The target is a thioesterase domain-containing protein from Rhodobacterales.

Target sequence: MTTRAAYPAFVALQTRWSDNDEYGHMNNAAYYQLFDTAVSNWQQDNGLIIRGPNATRFVVVENGCKYHRETGYPHPLQIGLRIPHIGRSSVRFDLGLFQDDQDTPCATGFFAMVHVGDTGQSAPLPDPVRAIFQRLATPA

Starting minibinder sequence: SEEEEEERDLYYENLADVLKFQSPKISFGMVLAFFNQERLKYEVDDYKTKALIAKKLKEKVEKAKNKKIDPKKLVDDFMKEVEAEGLVKLKAQ

All structures and outcomes here are computed predictions, untested by experiment.

## Round 1

Problem: Do the binder mutations Asp9 to Gly, Glu13 to Gln and Lys20 to Glu improve predicted binding?

Solution: No, they are a large regression, and the starting design remains the baseline. All three lie in helix 1. Asp9 hydrogen-bonds to the backbone of the target's Arg88–Ser90 and to the Ser90 side chain, while Glu13 forms a salt bridge with target Arg88 and a hydrogen bond to Ser89. Gly and Gln lose these bonds, though Glu20 packs against target Gln121. Losing both carboxylates probably matters, but the mutations' effects cannot be separated.

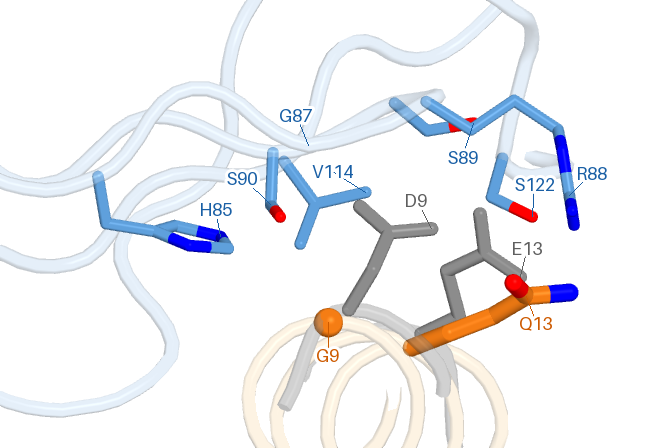
Asp9 to Gly and Glu13 to Gln near target Arg88, Ser89 and Ser90, with old side chains gray, new ones orange and target residues blue. Dashes in these pictures mark polar contacts in a single prediction; the discussion ignores those that don't recur across predictions.

## Round 2

Problem: Tighter or looser binding after binder Asp46 to Asn?

Solution: Neither, by prediction. This loop position makes no lasting target contact with or without its charge. The baseline stands.

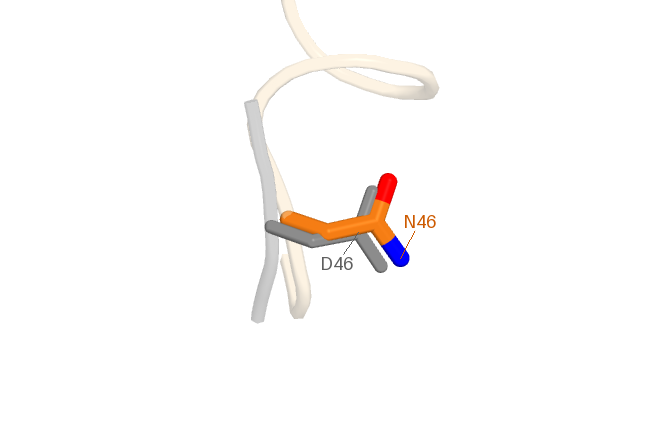
Asp46 to Asn, with no target residue close enough to draw.

## Round 3

Problem: How do binder Lys20 to Asn and Lys50 to Leu alter the interaction?

Solution: The predicted interaction is enhanced, and both mutations enter the baseline. Lys20 only grazes target Gly120, whereas the shorter, neutral Asn packs against it. Position 50, in helix 3, stays off the interface. A few contacts lapse, including binder Tyr11's hydrogen bond to target Glu62. A better fit at position 20 is plausible, but Leu50 may contribute.

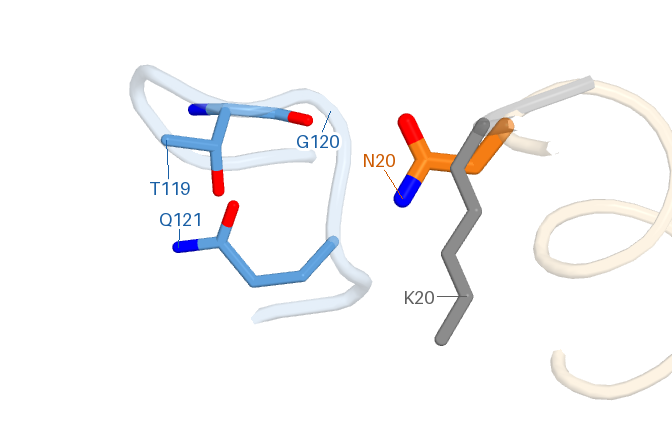
Lys20 to Asn beside target Thr119, Gly120 and Gln121.

## Round 4

Problem: Would you call binder Phe34 to Leu a gain or a loss?

Solution: Seemingly a wash in the model. Neither hydrophobic side chain at this helix 2 position engages the target, and Phe34 stays.

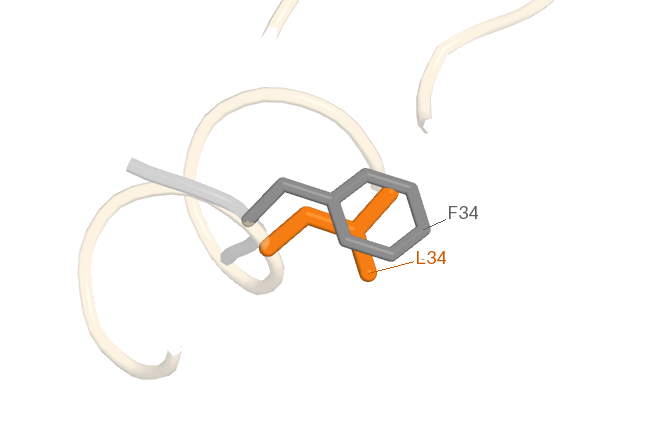
Phe34 to Leu, with no target residue within drawing range.

## Round 5

Problem: Any binding benefit from binder Tyr11 to Trp with Leu32 to Gln?

Solution: None. The pair is a large predicted liability and is dropped. In the baseline, Tyr11 brushes target Glu62, and Leu32, in helix 2, rests on target Val61. The variant cannot be placed reliably, so its contacts are unknown. Polar Gln may suit the valine poorly, or bulky Trp may interfere.

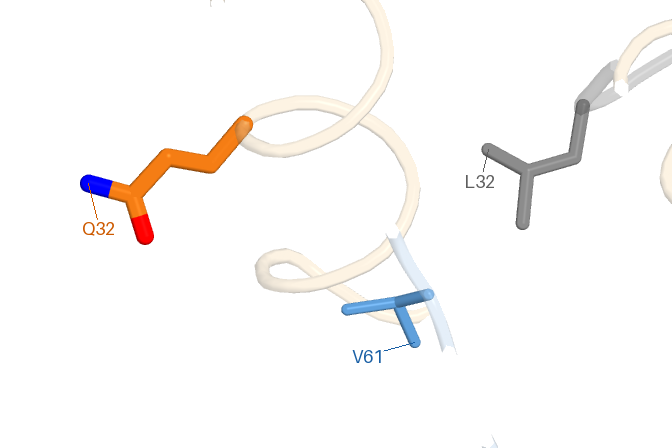
Leu32 to Gln near target Val61, superimposed on the baseline's pose.

## Round 6

Problem: Does binder Ala92 to Pro improve binding?

Solution: No; predicted binding is about the same. This loop residue near the chain's end has no steady target contact in either form. The baseline keeps Ala.

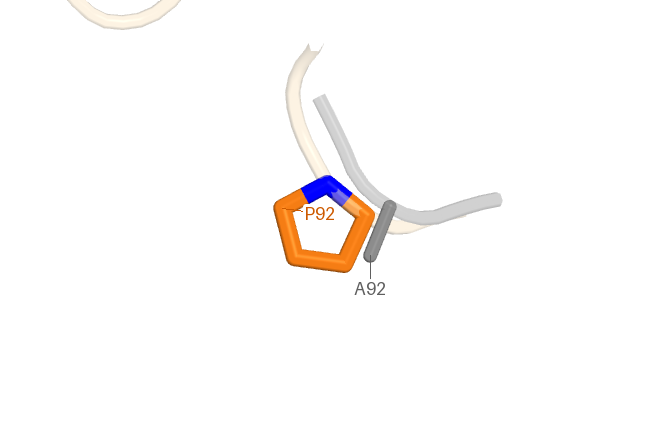
Ala92 to Pro, with no target residue near enough to show.

## Round 7

Problem: Tighter or looser after binder Glu13 to Lys and Leu32 to Tyr?

Solution: Much looser, the model predicts, so neither is kept. No dependable pose emerges. Lys would put a positive charge where Glu13 pairs with target Arg88, and Tyr a large ring with a polar tip where Leu32 meets target Val61. Either could be responsible.

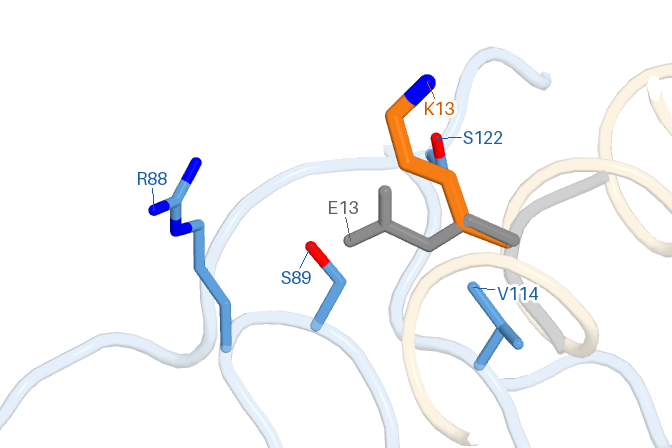
Glu13 to Lys with target Arg88, Ser89, Val114 and Ser122.

## Round 8

Problem: How does binder Tyr47 to Asp alter the interaction?

Solution: The predicted interaction is diminished, and Tyr47 stays. Neither residue holds a target contact from this spot in helix 3, so contacts do not explain the loss. The aromatic ring may support the binder's own fold.

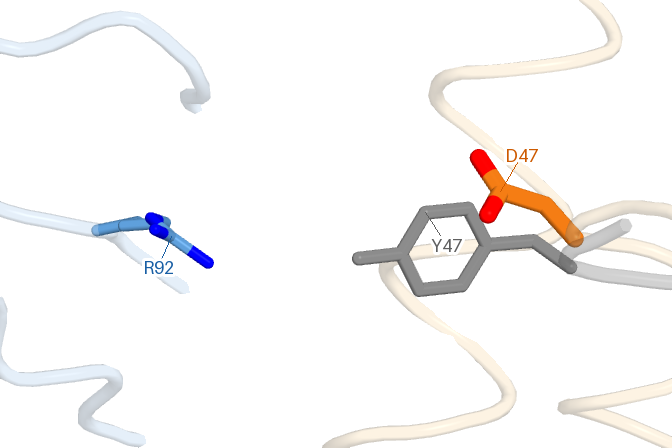
Tyr47 to Asp, shown with target Arg92.

## Round 9

Problem: Is binder Leu32 to Lys, in your view, a gain or a loss?

Solution: Seemingly a large loss in predicted binding, and the baseline is unchanged. Lys still packs on target Val61 and even adds a hydrogen bond to its backbone. Meanwhile, binder Asp9 shifts toward target His85, losing contact with Gly87 and its bond to the Arg88 backbone. This single mutation suggests that a new hydrogen bond cannot repay putting a charge against a hydrophobic patch.

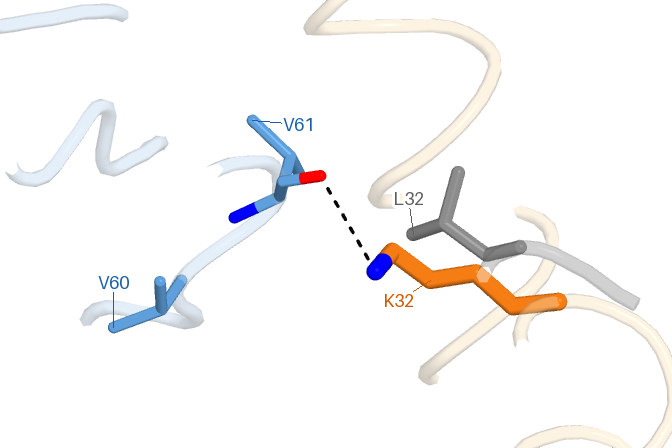
Leu32 to Lys beside target Val60 and Val61.

## Round 10

Problem: Any benefit from binder Asn20 to Pro and Arg39 to Leu?

Solution: None; the predicted penalty is large, and both are discarded. Pro20 packs against target Gly120 and Gln121, and binder Asp17 gains hydrogen bonds to target Ser122. However, Leu39, in helix 2, gives up the arginine's salt bridge with target Glu62. That loss may matter, as may proline's tendency to strain a helix.

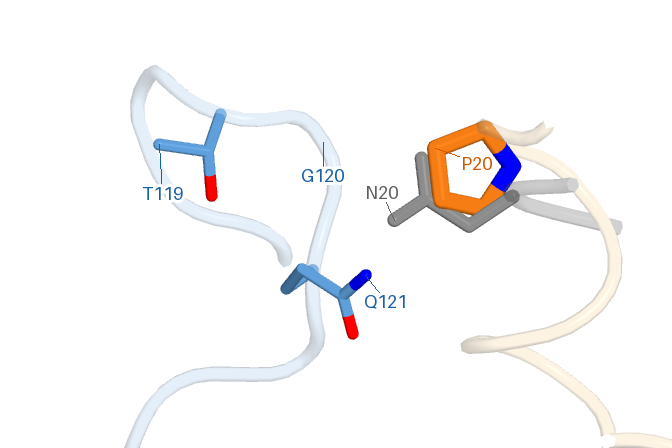
Asn20 to Pro beside target Thr119, Gly120 and Gln121.

## Round 11

Problem: Do binder Ala16 to Ile and Asn20 to Val improve binding?

Solution: No, they bring a large predicted regression and are not retained. Ala16, in helix 1, sits on target Val114. Ile also reaches Val59, Val61, Val116 and Ser122, while Val20 trades target Gly120 for Gln121. Yet binder Leu19 and Leu32 lose their hold on target Val59 and Val61, respectively. The larger Ile may prop the surfaces apart, although Val20 could share the blame.

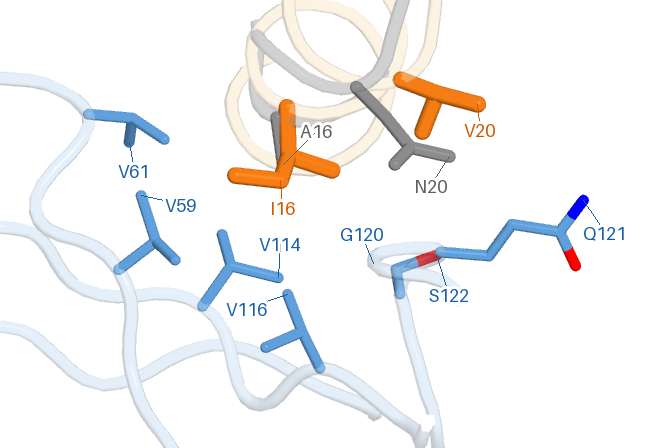
Ala16 to Ile and Asn20 to Val near target Val59, Val61, Val114, Gly120 and Gln121.

## Round 12

Problem: Tighter or looser after binder Ala54 to Gly, Lys60 to Phe and Ile69 to Val?

Solution: Tighter, as modelled, and all three join the baseline. Positions 54 and 60 in helix 3 and position 69 in a loop make no steady target contact before or after. Elsewhere, binder Glu13 regains packing against target Ser122, and Asn20 gains a hydrogen bond to the backbone of target Thr119. The effect is presumably indirect, and no single mutation can be credited.

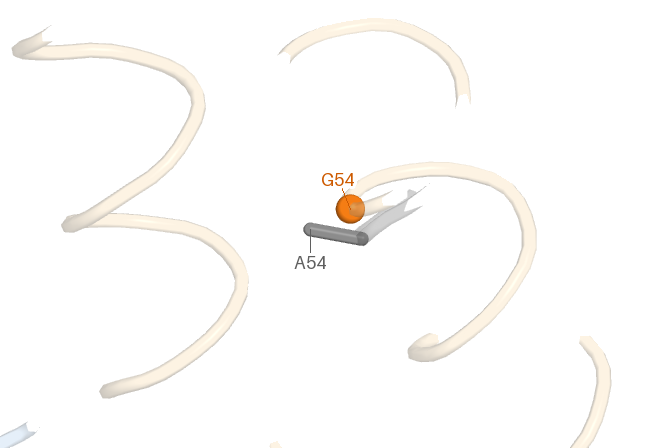
Ala54 to Gly, with no target residue close enough to appear.

## Round 13

Problem: How do binder Leu15 to Val, Leu19 to Ala and Asn20 to Asp alter the interaction?

Solution: The predicted interaction is greatly diminished, so the baseline holds. Along helix 1, Val15 still meets target Val61, but Ala19 scarcely reaches Val59, and Asp20 loses the Thr119 bond. Despite new hydrogen bonds elsewhere, binder Asp9 also loses its bonds to the backbone of target Ser89 and Ser90. Reduced hydrophobic cover and the added charge are both possible causes.

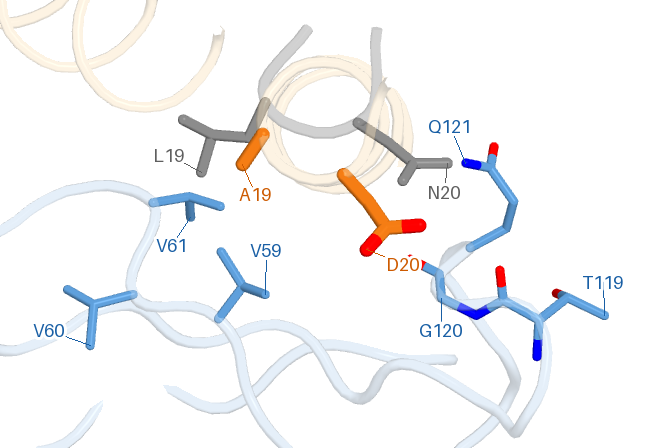
Asn20 to Asp and Leu19 to Ala near target Val59, Thr119 and Gly120.

## Round 14

Problem: Would you judge binder Leu15 to Asp a gain or a loss?

Solution: A large predicted loss, and Leu15 stays. The leucine packs against target Val61, whereas the Asp variant has no trustworthy placement. A carboxylate is costly to strip of water, and a valine side chain offers it no partner, which probably explains the result.

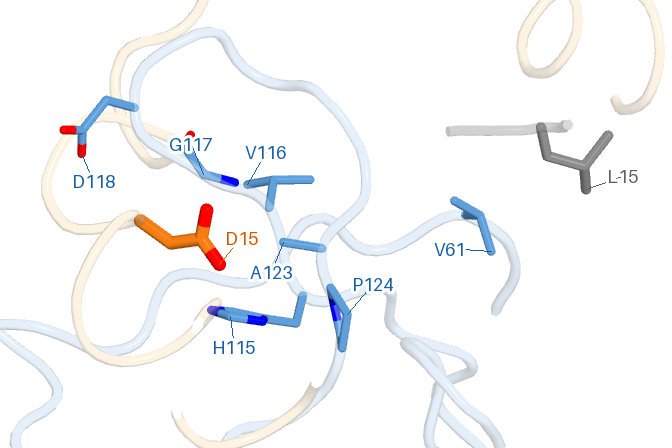
Leu15 to Asp with target Val61 and His115–Asp118, overlaid on the baseline's pose.

## Round 15

Problem: Any benefit from binder Glu13 to Ala, Leu32 to His and Arg39 to Asn?

Solution: None. Together they are a large predicted liability and are set aside. Ala13 loses the salt bridge to target Arg88 and the bond to Ser89. His32 packs on target Val61 and bonds to its backbone, while binder Asn36 loses its own bond there. Arg39 only skims target Glu62 in this baseline, and Asn makes no steady contact. Positions 13 and 32 are thus the likelier culprits.

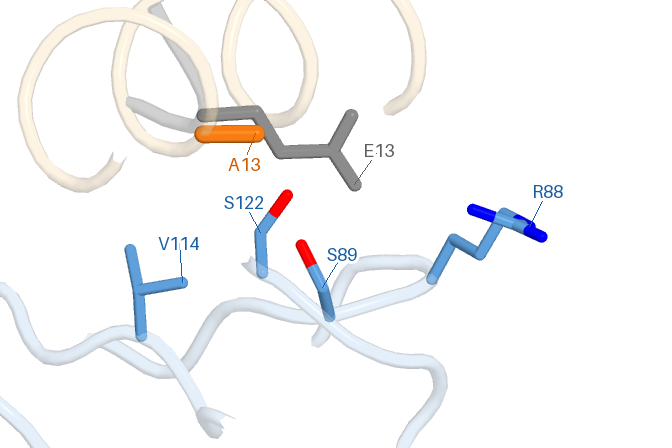
Glu13 to Ala with target Arg88, Ser89, Val114 and Ser122.

## Round 16

Problem: Does binder Arg8 to Leu improve binding?

Solution: Yes, it is a predicted improvement and becomes the baseline. Arg8, in helix 1, packs on target His85 but lies near the likewise positive target Arg92. Leu keeps the packing without the charge. Relief of that repulsion probably outweighs the loss of binder Glu5's hydrogen bond to His85.

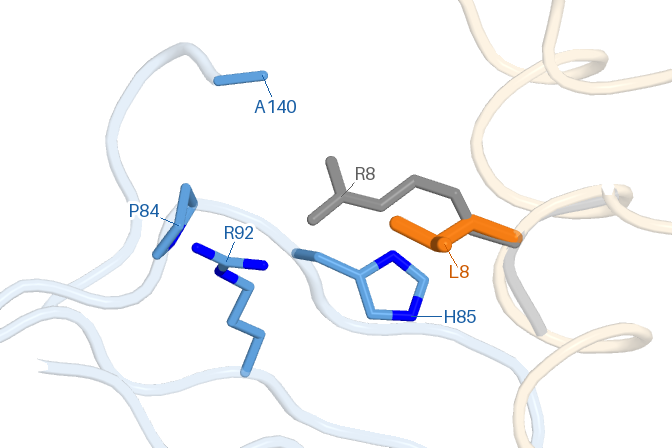
Arg8 to Leu beside target Pro84, His85 and Arg92.

## What this target wants

The best design overall carries Arg8 to Leu, Lys20 to Asn, Lys50 to Leu, Ala54 to Gly, Lys60 to Phe and Ile69 to Val. It is predicted to bind far better than the start, with a confidently modelled interface.

Final sequence: SEEEEEELDLYYENLADVLNFQSPKISFGMVLAFFNQERLKYEVDDYKTLALIGKKLKEFVEKAKNKKVDPKKLVDDFMKEVEAEGLVKLKAQ

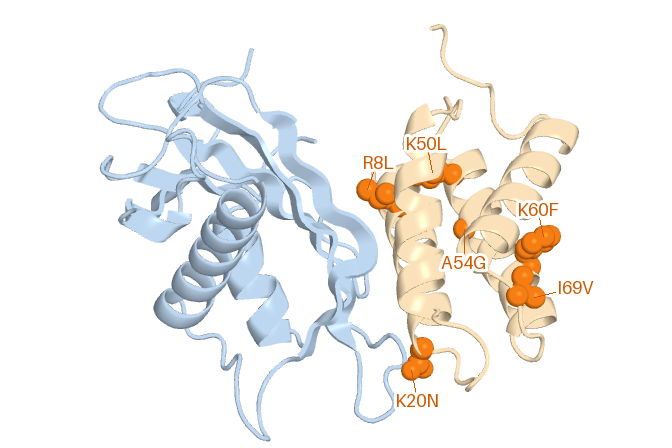
The final complex, with the target pale blue, the binder pale orange and side chains that differ from the start as orange spheres.

The predictions favor a binder whose helix 1, supported by helix 2, covers the target's strand valines. Binder Leu15 and Leu32 meet Val61, Leu19 meets Val59, and small Ala16 fits against Val114. Binder Tyr12, never varied, spans target Val61, His85, Ser90 and Ala112.

Around this patch, they favor acidic binder residues at 9 and 13 for the target's Arg88–Ser90 segment, and uncharged Leu8 against target His85, near Arg92. Binder Asn20 and Asn36 bond to the target backbone at Thr119 and Val61, respectively.

The predictions most clearly discourage Asp at binder position 15, Lys at 32, Arg at 8 and, away from the interface, Asp at 47. Combined mutations also caution against removing the acids at 9 and 13, enlarging 16, shrinking 19 or placing other polar residues at 32. Extra contacts alone do not ensure better predicted binding.